# Fitting a minibinder to a thiamine-binding protein domain

How does a small protein grip a surface where charged and greasy groups sit side by side? On the thiamine-binding protein domain-containing protein, a mostly helical site mixes aspartates and lysines with alanines and larger hydrophobic residues. Covering nonpolar atoms is generally rewarding, but taking water away from a charge is costly, and a binder has to balance the two.

Target sequence: MNCSIAIQFLPMDATTDDATCDAVDAVIAYIDSTGVDYFVGPFETAIEGDYETCMEILKNCQLVGAKAGCKHMMTYAKINFRPEGDVMSTEHKVGKYHPGDPEFAEKSAAAAA

Starting minibinder, 92 residues: GIVTLNLLLSPNVAAIITVDRDEKAGKITGNLVLYVAPEAPRDEDDKKEGAAIRIMSELMKDDEGKFDIAKRDMTIKIKRASKEEVEEAGKN

Backbone model:
Amino acid sequence: MNCSIAIQFLPMDATTDDATCDAVDAVIAYIDSTGVDYFVGPFETAIEGDYETCMEILKNCQLVGAKAGCKHMMTYAKINFRPEGDVMSTEHKVGKYHPGDPEFAEKSAAAAA
Amino acid sequence: GIVTLNLLLSPNVAAIITVDRDEKAGKITGNLVLYVAPEAPRDEDDKKEGAAIRIMSELMKDDEGKFDIAKRDMTIKIKRASKEEVEEAGKN
Repeated sequence: MNCSIAIQFLPMDATTDDATCDAVDAVIAYIDSTGVDYFVGPFETAIEGDYETCMEILKNCQLVGAKAGCKHMMTYAKINFRPEGDVMSTEHKVGKYHPGDPEFAEKSAAAAA
Repeated sequence: GIVTLNLLLSPNVAAIITVDRDEKAGKITGNLVLYVAPEAPRDEDDKKEGAAIRIMSELMKDDEGKFDIAKRDMTIKIKRASKEEVEEAGKN
């Protein structure tokens, strides 16, 4: 995969904390729905894929937030891109710090099947 | 016409999906309500919620089989719910 993006989606609406969490949850559910390799961290969600797929997902995160009722949002993105070759996978970066983590084990088992 | 699906995706996650294809207006609209119990593991939530979005996306495809999330009238709502509410939402 030649791209990874760390996505931090921030609803900026002055509503309740529950409404804020609902928009974030909808965005993460959208990311899952794409079938992309992703990892939910404490500050951001990392995705891995080809560049065009990653950029489309980044764009759609804000649109999904809007469809979930968010009327003002900020998104911070860190984009790791190699025009030729592959970027280091999330599993390679952090997998050794999460032995037995179902997220890594489940994804690895699905890929092996 | 209107299609409504009540889905029990796990003991802790249910979805109600409504898609209205108004042939006279040429309009497709969608509504997804997810019911999530606090007992659901985080990773199960993400996958079941993602599956619901995929199902709604399939129902909202146009006659050419295309769906562009930017161009469709749709809403997504996630409700924190009791397990009883999840079970009720998943019934027809």

All structures and binding effects here are computed estimates, which only experiments could confirm.

In the starting model, the binder meets the target with helix 1, strand 4 and the loop leading into that strand. Each mutant is built on, and compared with, the reference, meaning the best design so far. Target residues are always identified as such, and all others belong to the binder.

## D43->E

Problem: What happens when an acidic side chain in helix 1 grows by one carbon?

Solution: D43->E is computed to be favorable and becomes the reference. Neither residue holds a steady contact with the target, and elsewhere I69 stops resting against target V64. The contacts do not explain the gain, although glutamate generally suits a helix better than aspartate.

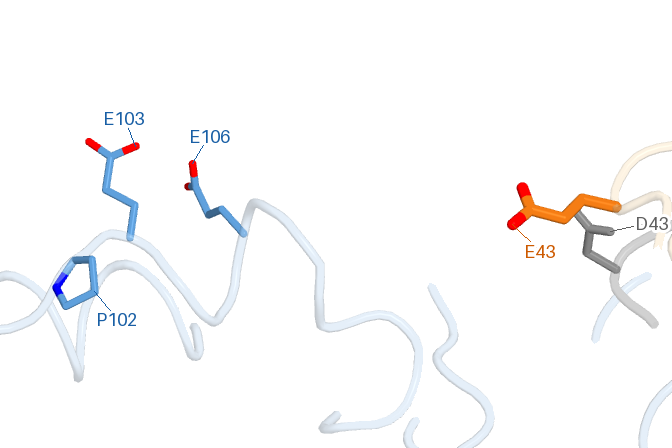
D43->E with target P102, E103 and E106, showing the old side chain in gray, the new one in orange and target residues in blue. Here and below, any dashes link polar atoms that lie close in one sampled model; the text goes by what most predictions agree on, which may be fewer bonds.

## G50->A

Problem: How does helix 1 respond to alanine in place of glycine?

Solution: G50->A underperforms badly in silico and is dropped. G50 only grazes target A29, D32 and S33, and with alanine the binder can no longer be placed reliably. Alanine usually stabilizes helices, so the likely trouble is a shortage of room for its methyl group.

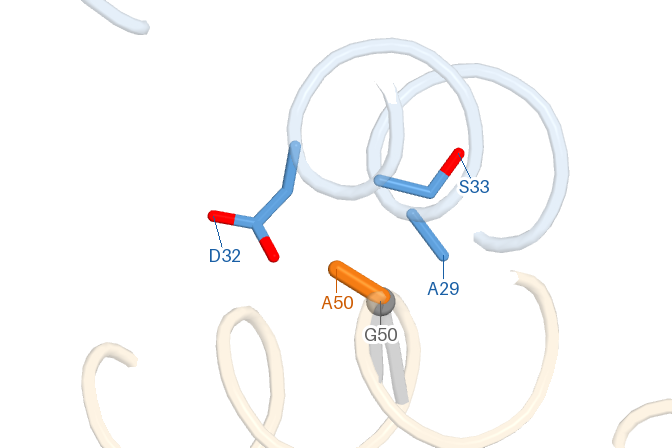
G50->A laid onto the reference pose, with target A29, D32 and S33.

## M74->E

Problem: What comes of exchanging a methionine in strand 4 for an acid?

Solution: M74->E is computed to be strongly unfavorable, so methionine stays. M74 lies against target K67, whereas the mutant has no convincing bound arrangement. Glutamate might seem a natural partner for lysine, but lysine also has a long hydrocarbon stem, which methionine is probably better suited to cover.

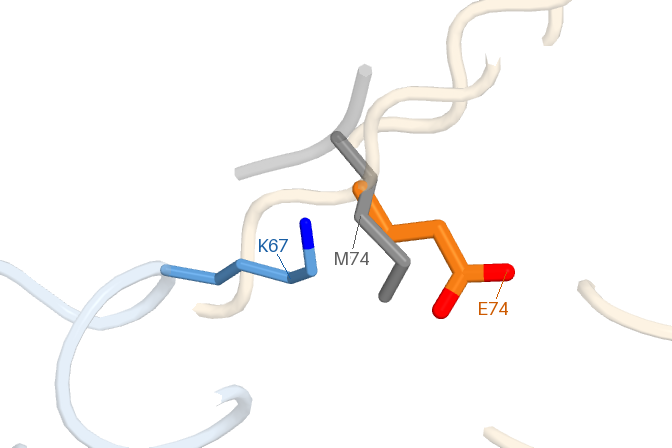
M74->E superimposed on the reference pose, with target K67.

## R72->E

Problem: What does reversing a charge in the loop do?

Solution: R72->E underperforms by a wide margin in silico and is set aside. R72 forms a backbone hydrogen bond with target K67, and the mutant yields no dependable pose. Glutamate has the same backbone, so the cause may be indirect, perhaps a change in loop shape.

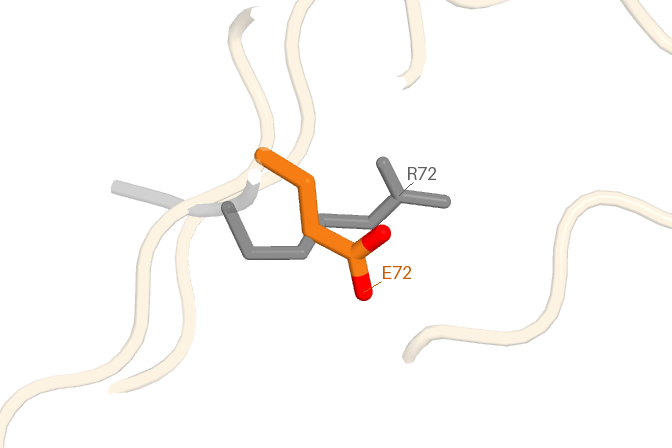
R72->E laid onto the reference pose.

## A70->D

Problem: How does the loop fare with aspartate replacing alanine?

Solution: A70->D is computed to be very unfavorable, leaving the reference unchanged. A70 just brushes target L63. D70 presses against it, and I69 adds packing with target Y30 and L63. The extra contact may come at too high a price, since a carboxylate beside leucine sheds water without gaining a polar partner.

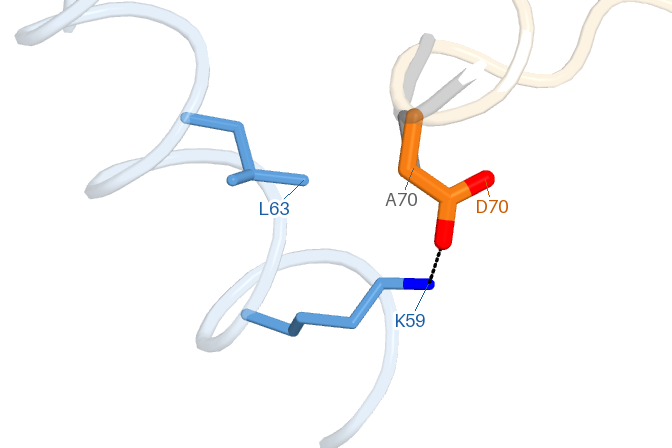
A70->D with target K59 and L63.

## I78->Y

Problem: What changes when strand 4 carries an aromatic ring in place of isoleucine?

Solution: I78->Y is computed to be about neutral and is not kept. Both side chains rest on target D22, D25 and A26. Tyrosine adds a hydrogen bond to the backbone of target A26, and I69 gains contact with target Y30, but R80 loses its salt bridge to target D25. These effects may cancel.

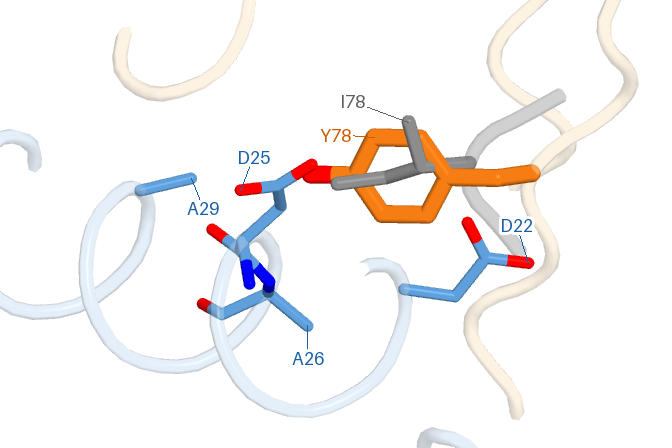
I78->Y with target D22, D25, A26 and A29.

## R80->L

Problem: How does leucine compare with arginine farther along strand 4?

Solution: R80->L heavily underperforms in silico, and arginine remains. R80 forms salt bridges with target D22 and D25, while leucine finds no lasting contact and the binder shifts position. Pairing a positive charge with this acidic patch appears to anchor the strand.

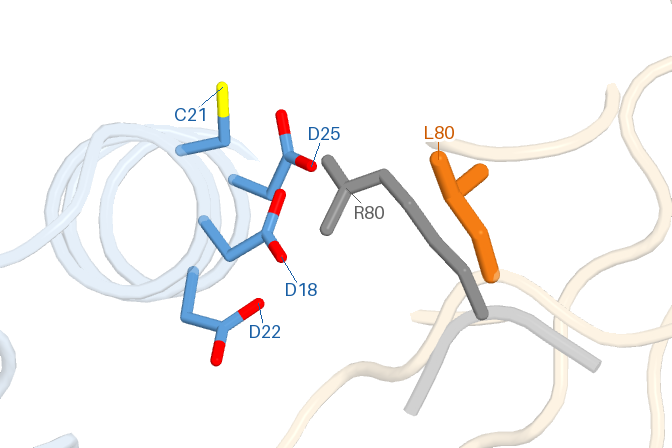
R80->L with target D18, C21, D22 and D25.

## T75->N

Problem: What follows from swapping one small polar residue for another in strand 4?

Solution: T75->N is computed to be unfavorable and is discarded. Both residues only skim target K67, so the contacts offer no explanation. Threonine branches close to the backbone, a shape that favors strands, and it may help hold this one in place.

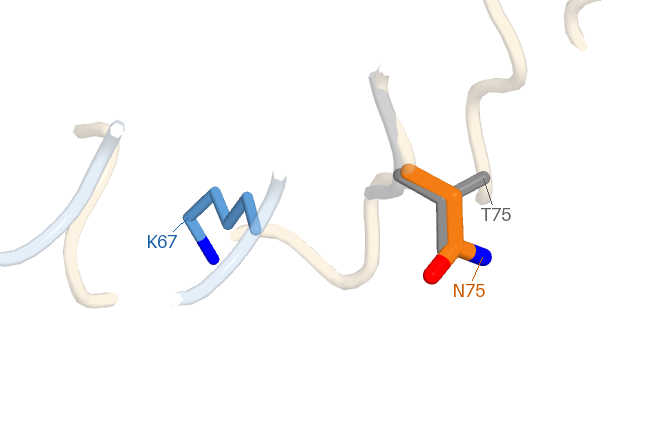
T75->N with target K67.

## D46->I

Problem: What happens when an aspartate in helix 1 becomes hydrophobic?

Solution: D46->I outperforms the reference in silico and is carried forward with E43. In the outgoing reference, D46 has no stable partner on the target. I46 settles against target I28 and D32. The mutation plausibly helps twice, by covering a nonpolar side chain and by removing negative charge near a target acid.

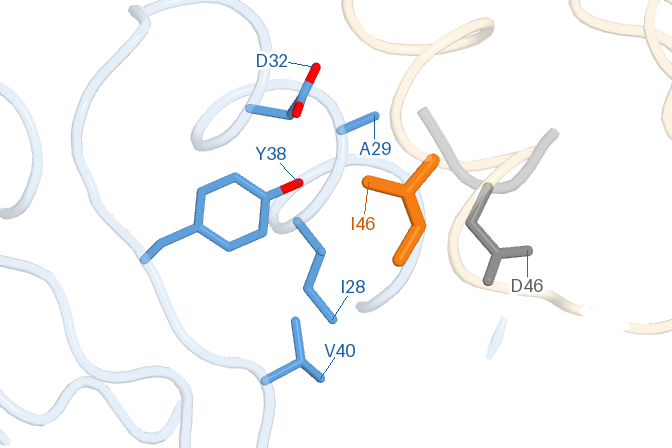
D46->I with target I28, A29, D32, Y38 and V40.

## E49->G

Problem: What is the effect of removing a glutamate side chain from helix 1?

Solution: E49->G comes out roughly level in silico, so the reference stands. E49 lightly touches target D25 and A29, and glycine keeps only the faint contact with the latter. Elsewhere, K47 gains a hydrogen bond to target Y38. The glutamate seems to contribute little on balance.

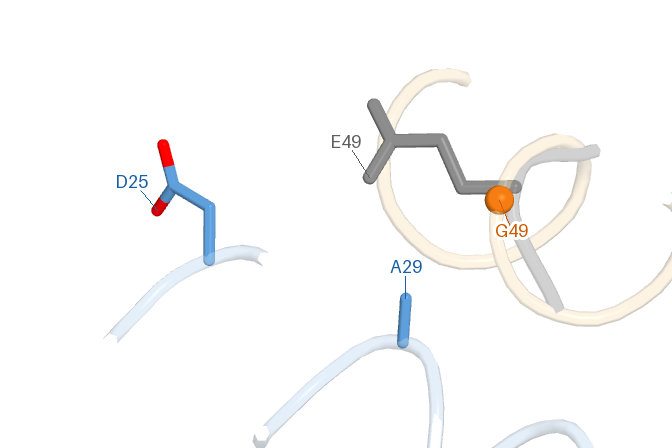
E49->G with target D25 and A29.

## I76->T and I78->A

Problem: How does strand 4 behave with two isoleucines replaced by smaller residues?

Solution: Together, I76->T and I78->A are computed to be highly unfavorable, and neither is kept. In the reference, I76 and target K67 share a hydrogen bond between their backbones, while I78 covers target D25 and A26. The mutant cannot be positioned with confidence. Losing hydrophobic bulk may loosen the strand or its fit, but the two effects cannot be separated.

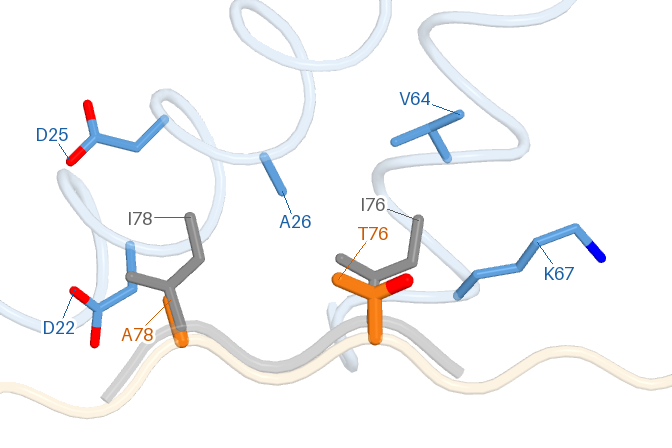
I76->T and I78->A overlaid on the reference pose, with target D22, D25, A26, V64 and K67.

## R72->Y and T75->Y

Problem: What do two tyrosines do, one in the loop and one in strand 4?

Solution: The mutant with R72->Y and T75->Y greatly underperforms in silico and is dropped. Y72 retains the backbone hydrogen bond to target K67, and Y75 grazes that lysine as threonine does. The contacts leave the loss unexplained. Both positions also fare poorly with the earlier substitutions, so either could be responsible.

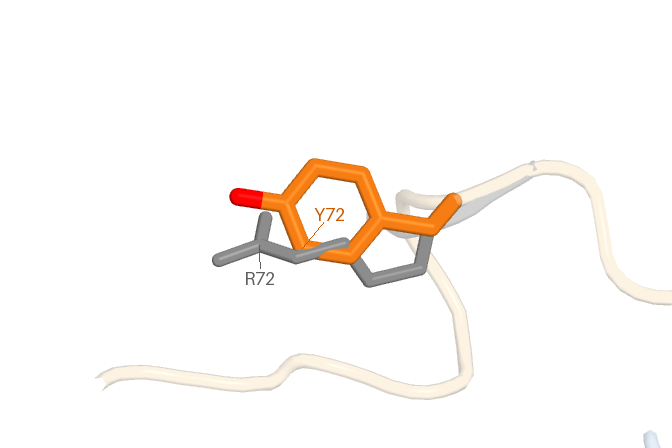
A close-up of R72->Y.

## D45->R and E49->G

Problem: What if one acid in helix 1 becomes arginine while another becomes glycine?

Solution: D45->R with E49->G is computed to be favorable, and both enter the reference. D45 has no consistent target contact, whereas R45 makes a salt bridge to target D25. G49 again skims target A29, and K47 again gains its hydrogen bond to target Y38.

Because E49->G alone is neutral on the same reference, the arginine is the likelier source of the gain. It is not tested alone, however, and removing E49 may help it reach the aspartate.

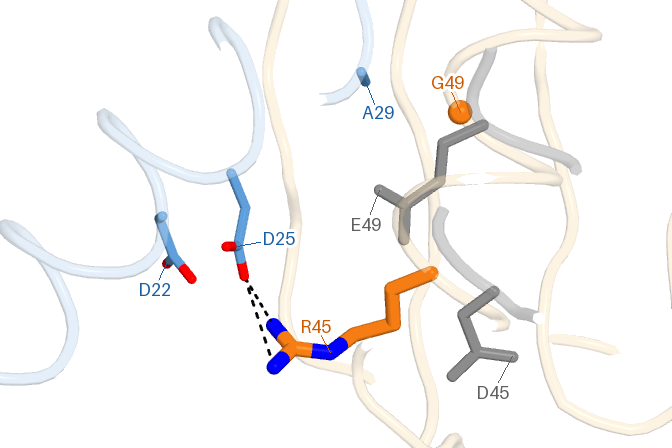
D45->R and E49->G with target D22, D25 and A29.

## R45->Y

Problem: How does tyrosine compare with the new arginine in helix 1?

Solution: R45->Y makes essentially no difference in silico, so R45 stays. Tyrosine replaces the salt bridge to target D25 with a hydrogen bond and packing. I46 and R80 also pick up that aspartate, while I78 loses target A26 and R80 loses target D18. Position 45 apparently can serve without a positive charge if it still engages the acid.

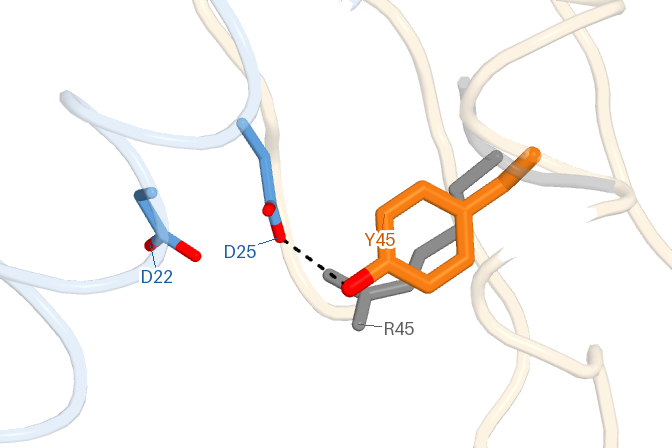
R45->Y with target D22 and D25.

## I53->E

Problem: What results from putting glutamate in place of an isoleucine in helix 1?

Solution: I53->E underperforms in silico and is not adopted. I53 nestles against target A29, Y30 and S33. Glutamate keeps the first two contacts and hydrogen bonds to the backbone of target Y30, while I69 and I76 gain packing with target L63 and A68, respectively. These additions probably fail to repay the cost of putting a charge on a largely nonpolar patch.

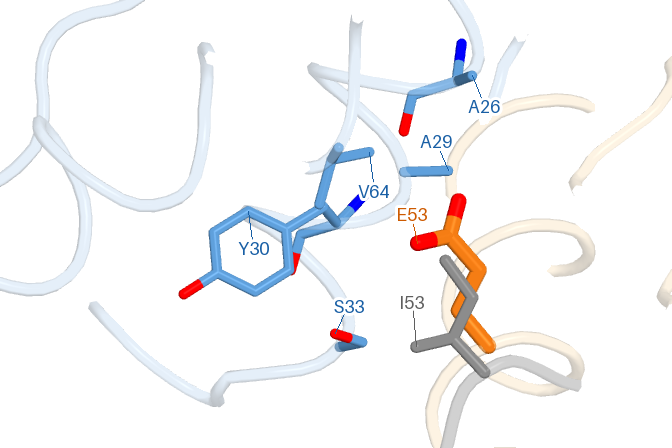
I53->E with target A26, A29, Y30, S33 and V64.

## I69->D

Problem: How does the loop respond when its isoleucine becomes aspartate?

Solution: I69->D is computed to be unfavorable, and the reference holds. I69 fits against target Y30, N60 and K67, with a backbone hydrogen bond to the lysine. D69 instead sits near the like charge of target E56.

The surroundings rearrange too. R72, M74 and I76 lose their contacts with target K67, which now pairs with D73, while R42 meets target D25 and I76 meets target V64. The isoleucine seems to keep the loop and strand aligned on the target.

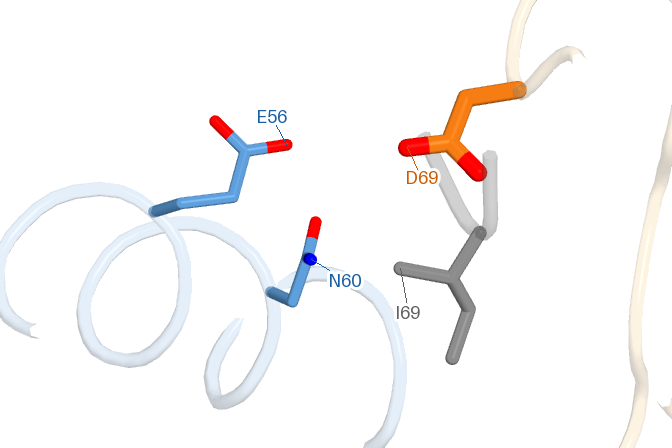
I69->D with the reference binder laid onto the mutant's pose, showing target E56 and N60.

## E43->H and G50->A

Problem: What happens when histidine and alanine enter helix 1 together?

Solution: E43->H with G50->A underperforms in silico, and neither is retained. Histidine makes no steady target contact, removing the close approach between E43 and the like charge of target E103. A50 now presses on target A29, D32 and S33, and K47 loses its hydrogen bond to target Y38. The earlier result for G50->A makes alanine the main suspect, though histidine may contribute.

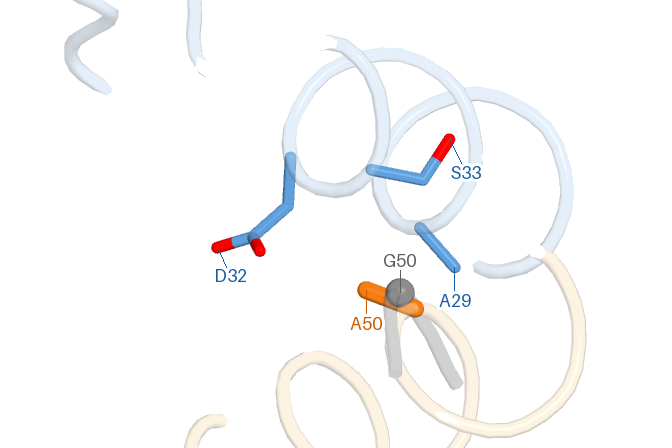
G50->A with target A29, D32 and S33.

## What this target wants from a binder

The best design overall carries D43->E, D45->R, D46->I and E49->G. It far outperforms the start in silico, and its interface is predicted with confidence.

Final sequence: GIVTLNLLLSPNVAAIITVDRDEKAGKITGNLVLYVAPEAPREERIKKGGAAIRIMSELMKDDEGKFDIAKRDMTIKIKRASKEEVEEAGKN

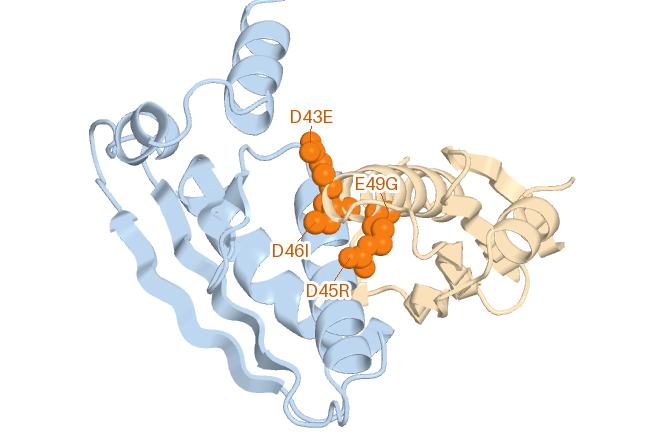
The final complex, with the target in pale blue, the binder in pale orange and side chains that differ from the start as orange spheres.

The predictions favor positive or hydrogen-bonding partners for the target's aspartates. In the final model, R80 pairs with target D18 and D22, R42 and R45 with target D25, and K47 and R54 with target D32. Tyrosine does about as well as arginine at position 45, whereas leucine is a poor substitute at 80.

Among these charges, the models prefer hydrophobic side chains: I46 on target I28, I53 on target A29 and Y30, and I69 and M74 around target K67. Position 78 accepts either isoleucine or tyrosine. Backbone hydrogen bonds from I69, R72 and I76 also converge on target K67, and the results favor keeping R72 and T75, possibly to preserve the local shape.

Finally, the predictions argue against acids at positions 53, 69, 70, 72 and 74, and against shrinking I76 and I78 together. At position 50, where helix 1 passes close to the target, they favor glycine over even the small methyl group of alanine.